Student: The target is a DUF2867 domain-containing protein, with this sequence: MLLIMKVISENIPNESLIKTTSKRVDYSDTYSTTNHLDSLEKITNMVFANFPNWIIILMKLRNTIVKIFDLKTQKPPDYNTDFKVGGYVGFFKIYEIMNNEIILGADDKHLDFRVSVFNSQESTHNIKVSTIVQYNKRFGKVYMTIVKPFHRLIVKQVVRRAYKK

The starting design is a 79-residue minibinder: QRRYYSMEELLERFQRYVEEPIRSGRASEEEAVRFFRELLREARASSDVDGDDNEDFAALLALIIAFYYGPEAAARLLQ

Structure prediction before any mutation:
Amino acid sequence: MLLIMKVISENIPNESLIKTTSKRVDYSDTYSTTNHLDSLEKITNMVFANFPNWIIILMKLRNTIVKIFDLKTQKPPDYNTDFKVGGYVGFFKIYEIMNNEIILGADDKHLDFRVSVFNSQESTHNIKVSTIVQYNKRFGKVYMTIVKPFHRLIVKQVVRRAYKK
Amino acid sequence: QRRYYSMEELLERFQRYVEEPIRSGRASEEEAVRFFRELLREARASSDVDGDDNEDFAALLALIIAFYYGPEAAARLLQ
């Protein structure tokens, strides 16, 4: 069947610069979909900003369970929504904007996140959304174990919603 | 004809059940465990849901049951 899964799991693209934005990779995943119609900026907003309400509620539920300091309840002093390095998409700060890759991040007490939206320009599954996580405290693994099923299920769905063919 | 749900549809149903019967206090432990077992059964039957999705979904449901009803109920969910 030509398109059994609109979203597949892959390794971080070799050409991605996401690993250079972190000192250590304690966890990583990459989910990819096909979209040749939208700009990388628009796709980044689809994945990290323009959530349907049911995903927003799932994120709130996750935060309630783990009692994470919720960055969305307190905006950082440098918060702005300009699509530039130093601007934000949802809760992630833009670290790099390149022709084929946008790299974003969010740091907290337990975990530092880096995410990337990469366009390989392949015919299928050209949009690669990677996440890497660095654990900052020794309970970071326990914290990530709780967060992981929420993260994986949500990320796969937002990447799936970015599919266009 | 069998009805297959997408992972998105299953997550929407999960979210609604948590918001209404569970968070309102109207769902008993046994009702919640029974409903979540059915969601897991439907996920296993769906061609849109792979093995990683099934594992992640089971973990998600177990976390919610453990949070609201305790770890013993979560163990029963996963039996």

How does it sit?

Tutor: All structures and binding effects here are predictions from modelled interfaces, not measurements. The binder's helices 1 and 3 lie against a helical patch of the target. Helix 1 covers the target's W54, I57, L58 and L61 and reaches L153. Helix 3 meets nonpolar target residues including I146, P149, F150 and L153, while the binder's D50, D52, D53 and D56 pair with the target's R152 and K156.

Student: The binder's L11 rests against the target's W54 and L153. What happens to binding with L11A?

Tutor: Predicted binding drops sharply, and no reliable pose emerges. Alanine is probably too short to bridge those two hydrophobic side chains.

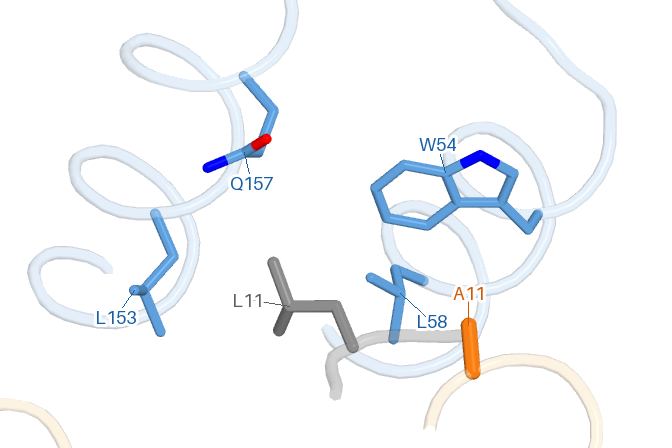
L11A laid onto the earlier pose near W54, L58, L153 and Q157, with the old side chain gray, the new one orange and target residues blue. The close-ups each come from a single predicted structure, whose polar contacts are dashed; the discussion ignores those that don't recur across predictions.

Student: E19 lies against the target's I57. How does binding shift, if at all, with E19P?

Tutor: Far downward in the prediction, with no convincing placement. Proline lacks the backbone hydrogen-bond donor a helix needs, so it may distort helix 1.

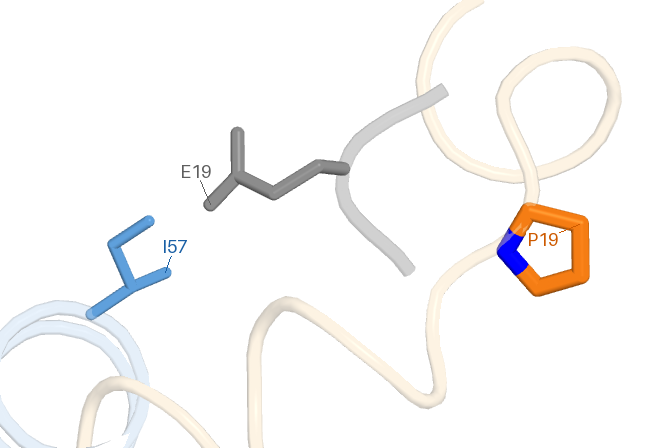
E19P laid onto the earlier pose, beside the target's I57.

Student: Back at L11, between the target's W54 and L153, how does L11P change affinity?

Tutor: It is predicted to lower it greatly, leaving the pose uncertain. Like alanine, proline lacks leucine's reach, and it may also bend the helix.

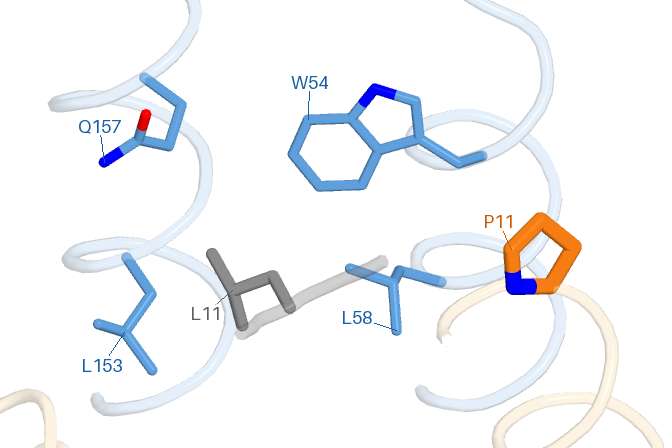
L11P laid onto the earlier pose, with the target's W54, L58, L153 and Q157.

Student: E12 touches the target's W54. Explain what E12R does.

Tutor: It greatly enhances predicted binding and becomes the working design. R12 still touches W54, while the binder's M7 loses the target's Q157. Arginine may lie favorably against the tryptophan ring, though the contacts alone don't explain so large a gain.

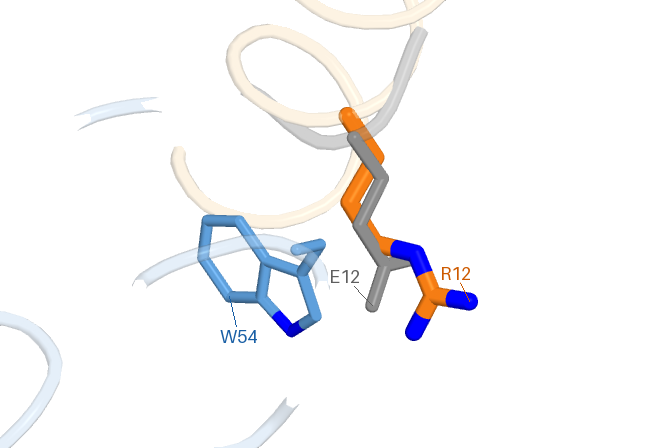
E12R beside the target's W54.

Student: D53 forms a salt bridge with the target's K156. Any penalty from D53E?

Tutor: None; it's a predicted bonus, and E53 joins R12 in the working design. It keeps that bridge, adds another to the target's R160, and packs against L153 and K156, although the binder's D56 loses P149. The extra methylene probably lets the same charge reach more partners.

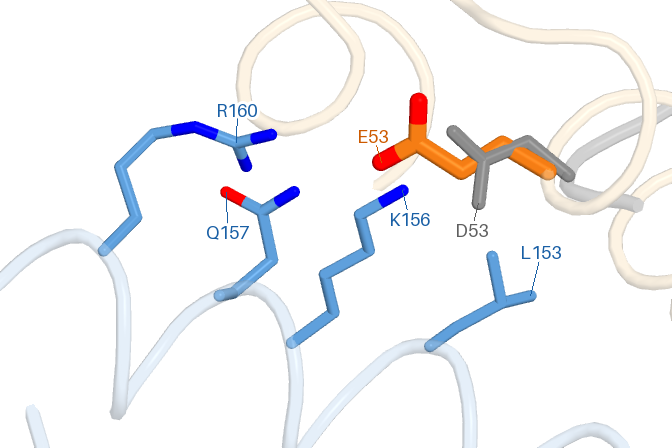
D53E with the target's L153, K156, Q157 and R160.

Student: In that design, L63 touches the target's I65 and I146. What happens with L63E?

Tutor: Computed binding decreases steeply, without a dependable pose. In this setting, a charge may be a poor substitute for leucine's nonpolar contacts.

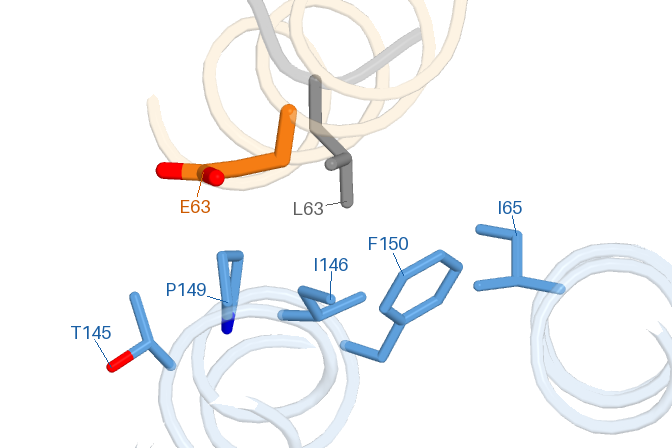
L63E with the target's I65, T145, I146, P149 and F150.

Student: M7 now contacts the target's L153 and Q157. Does binding shift with M7I?

Tutor: The prediction shifts a long way down, and the binder finds no clear position. Shorter, branched isoleucine may not follow the path of flexible methionine.

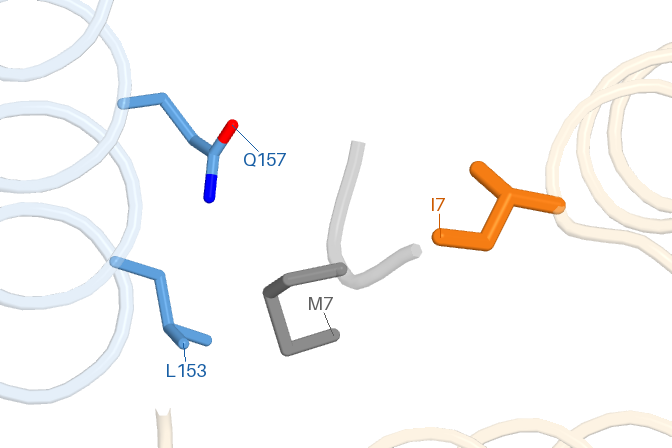
M7I laid onto the earlier pose, near the target's L153 and Q157.

Student: L11 now reaches the target's Q157 as well as W54 and L153. How does L11A change affinity here?

Tutor: Again it is expected to lower it greatly, with no trustworthy pose. The gains at positions 12 and 53 apparently cannot replace leucine's bulk.

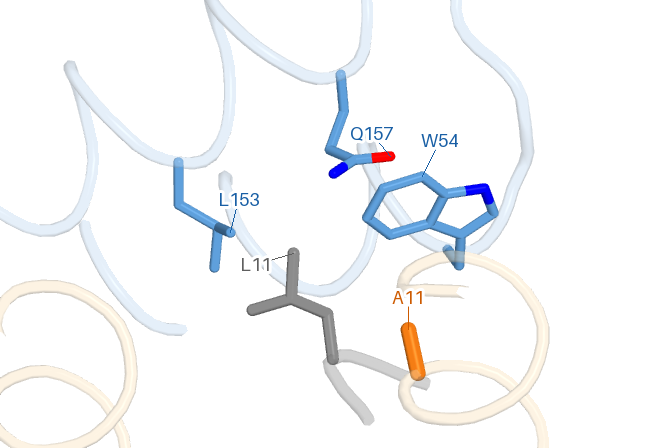
L11A with the target's W54, L153 and Q157.

Student: I64 sits against the target's L61. Explain what I64L does.

Tutor: It severely impairs modelled binding. L64 touches the target's I65 instead. The binder's D56 regains P149, but Q15 loses L58 and R12 approaches the like-charged R161. Moving one branch seems enough to alter how the helices sit.

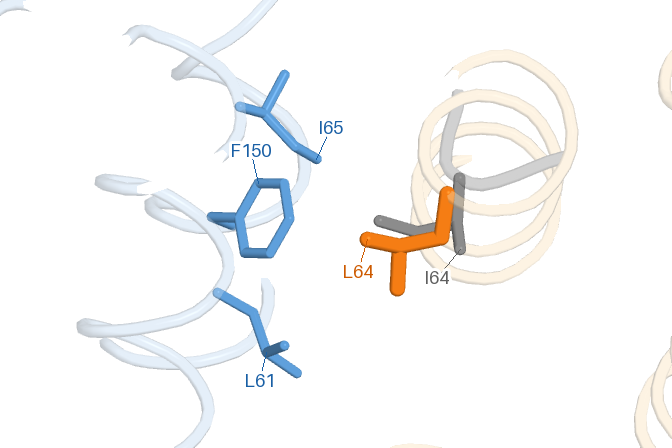
I64L with the target's L61, I65 and F150.

Student: F57 leans on the target's L153. Any penalty from F57L?

Tutor: Yes, a large predicted one. L57 only grazes L153. The binder's L11 loses L153 and Q157, and Q15 loses L58, though E53 gains a hydrogen bond to Q157. The ring probably supports neighboring packing as well as its own contact.

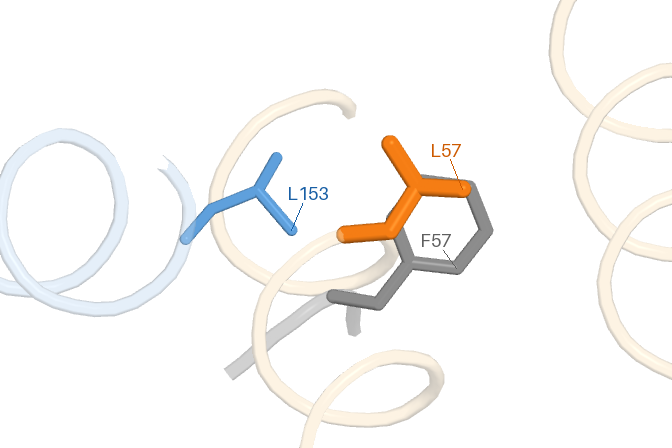
F57L beside the target's L153.

Student: E42, on helix 2, has no lasting target contact, and L60 touches the target's F150 and L153. What happens with E42R and L60I together?

Tutor: Predicted binding falls heavily. R42 makes no lasting contact either, and I60 adds the target's P149. E53 trades its K156 salt bridge for a hydrogen bond to Q157, while L11 loses Q157 and Q15 loses L58. Those losses may matter, but neither mutation can be singled out.

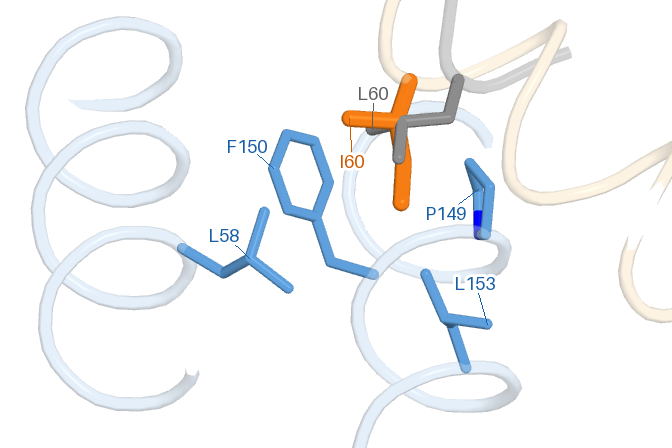
L60I with the target's L58, P149, F150 and L153.

Student: A59 touches the target's P149. How does binding shift with A59S?

Tutor: It hardly shifts in the prediction, so the working design keeps alanine. Serine still touches P149, probably because it is nearly as small.

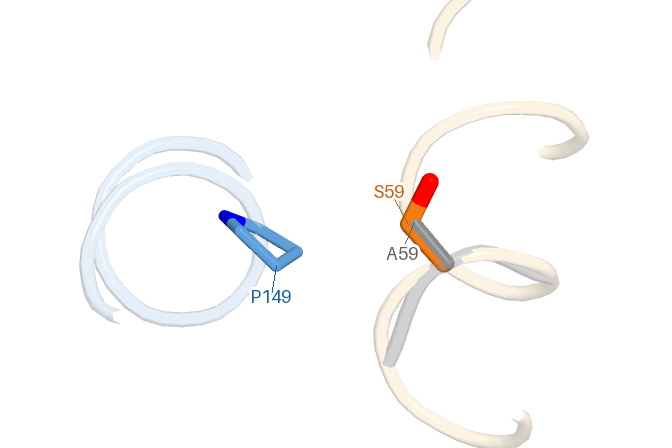
A59S beside the target's P149.

Student: L60 meets the target's F150 and L153, and L63 meets I65 and I146. How do L60I and L63E together change affinity?

Tutor: They are predicted to raise it, and both enter the working design. I60 adds P149, while E63 keeps only I146. Helix 1 rearranges its contacts: L11 gains the target's L58, Q15 gains W54 and R23 gains L61, while F14 and Q15 lose L58 and L11 loses Q157. L63E fared badly alone, as did L60I with E42R, so the benefit seems to depend on the combination, perhaps through a changed seating.

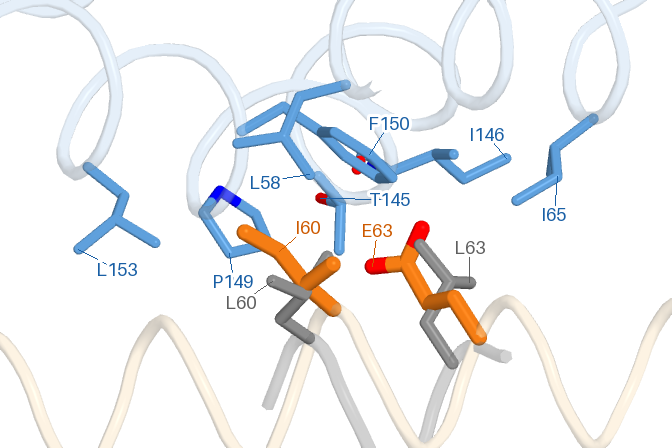
L60I and L63E with the target's L58, I65, T145, I146, P149, F150 and L153.

Student: D48, in a loop, has no stable target contact, while I60 covers the target's P149, F150 and L153. Explain what D48E with I60S does.

Tutor: The pair badly impairs predicted binding, and no credible pose remains. Small, polar serine probably leaves that hydrophobic patch poorly covered, though D48E may contribute.

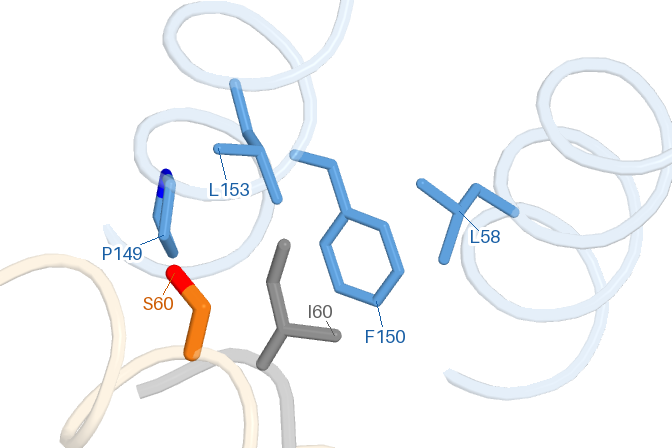
I60S laid onto the earlier pose, with the target's L58, P149, F150 and L153.

Student: D56 touches the target's P149 and forms a salt bridge with R152, and E63 touches I146. Any penalty from D56T with E63V?

Tutor: Yes, a heavy computed penalty, with the pose unresolved. Threonine cannot form that salt bridge, and both new residues are beta-branched, which helices tend to disfavor. Either mutation could be responsible.

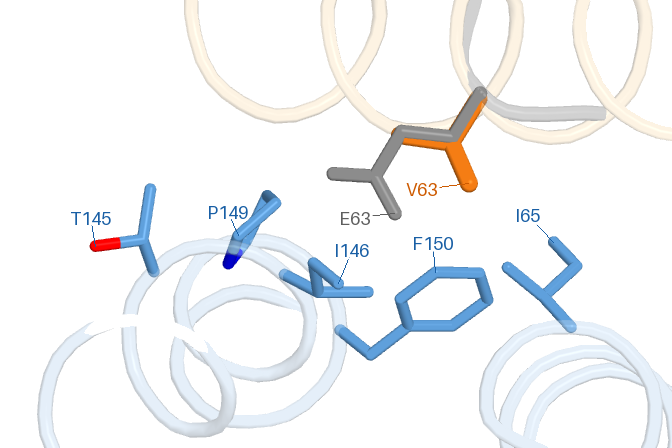
E63V laid onto the earlier pose, with the target's I65, T145, I146, P149 and F150.

Student: D52 and D56 both pair with the target's R152, and D56 also touches P149. What happens with D52E and D56E?

Tutor: Modelled binding decreases sharply, and no firm placement appears. The charges are unchanged, so added length at one or both positions probably spoils the fit around R152.

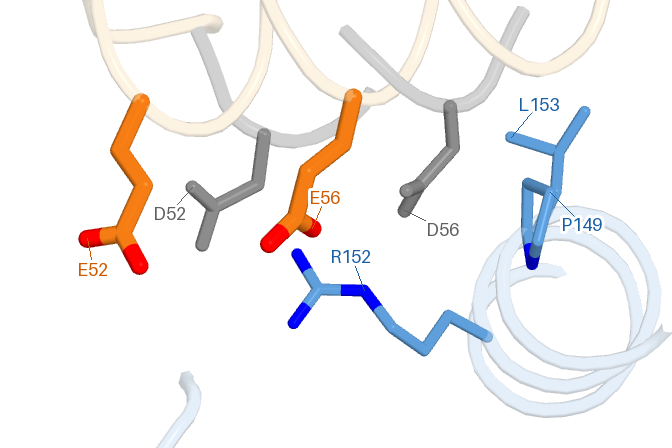
D52E and D56E laid onto the earlier pose, with the target's P149, R152 and L153.

Student: R12 touches the target's W54 and sits near R161, and E63 touches I146. Does binding shift with R12K and E63N?

Tutor: The prediction stays about level, so the working design stands. K12 keeps W54, while N63 only brushes I65, I146, P149 and F150. The binder's F14 gains L58 and V18 gains L61. Position 63 may need neither charge nor tight packing here, though the two mutations could offset each other.

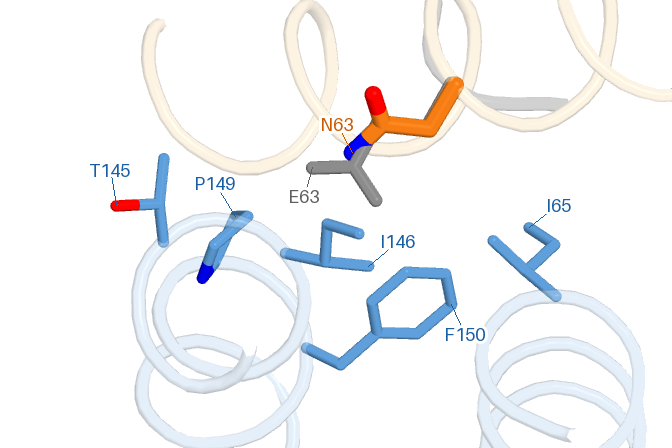
E63N with the target's I65, T145, I146, P149 and F150.

Student: Which design is best overall?

Tutor: The one carrying E12R, D53E, L60I and L63E, with a confidently modelled interface and far better predicted binding than the start: QRRYYSMEELLRRFQRYVEEPIRSGRASEEEAVRFFRELLREARASSDVDGDENEDFAAILAEIIAFYYGPEAAARLLQ

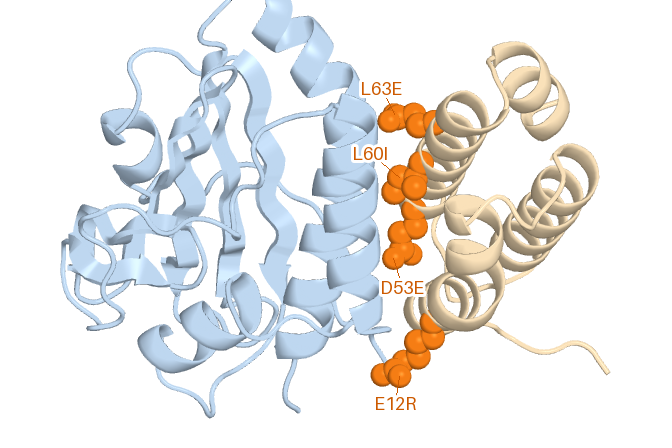
The final complex, with the target pale blue, the binder pale orange and side chains differing from the start as orange spheres.

Student: So what does this target want from a binder?

Tutor: The predictions favor closely fitted hydrophobic side chains around the target's W54, L61, F150 and L153: methionine at binder position 7, leucine at 11, phenylalanine at 57 and isoleucine at 64. Isoleucine at 60 is favored in combination with glutamate at 63. Beside the target's W54, position 12 does better with arginine than glutamate, and lysine may serve too.

They also favor acids facing the target's R152, K156 and R160, with lengths to match: aspartate at binder positions 52 and 56, and glutamate at 53. Position 59 accepts alanine or serine. They disfavor proline in helix 1, shrinking the central hydrophobic residues, and even similar-looking swaps among them unless the neighboring residues suit the change.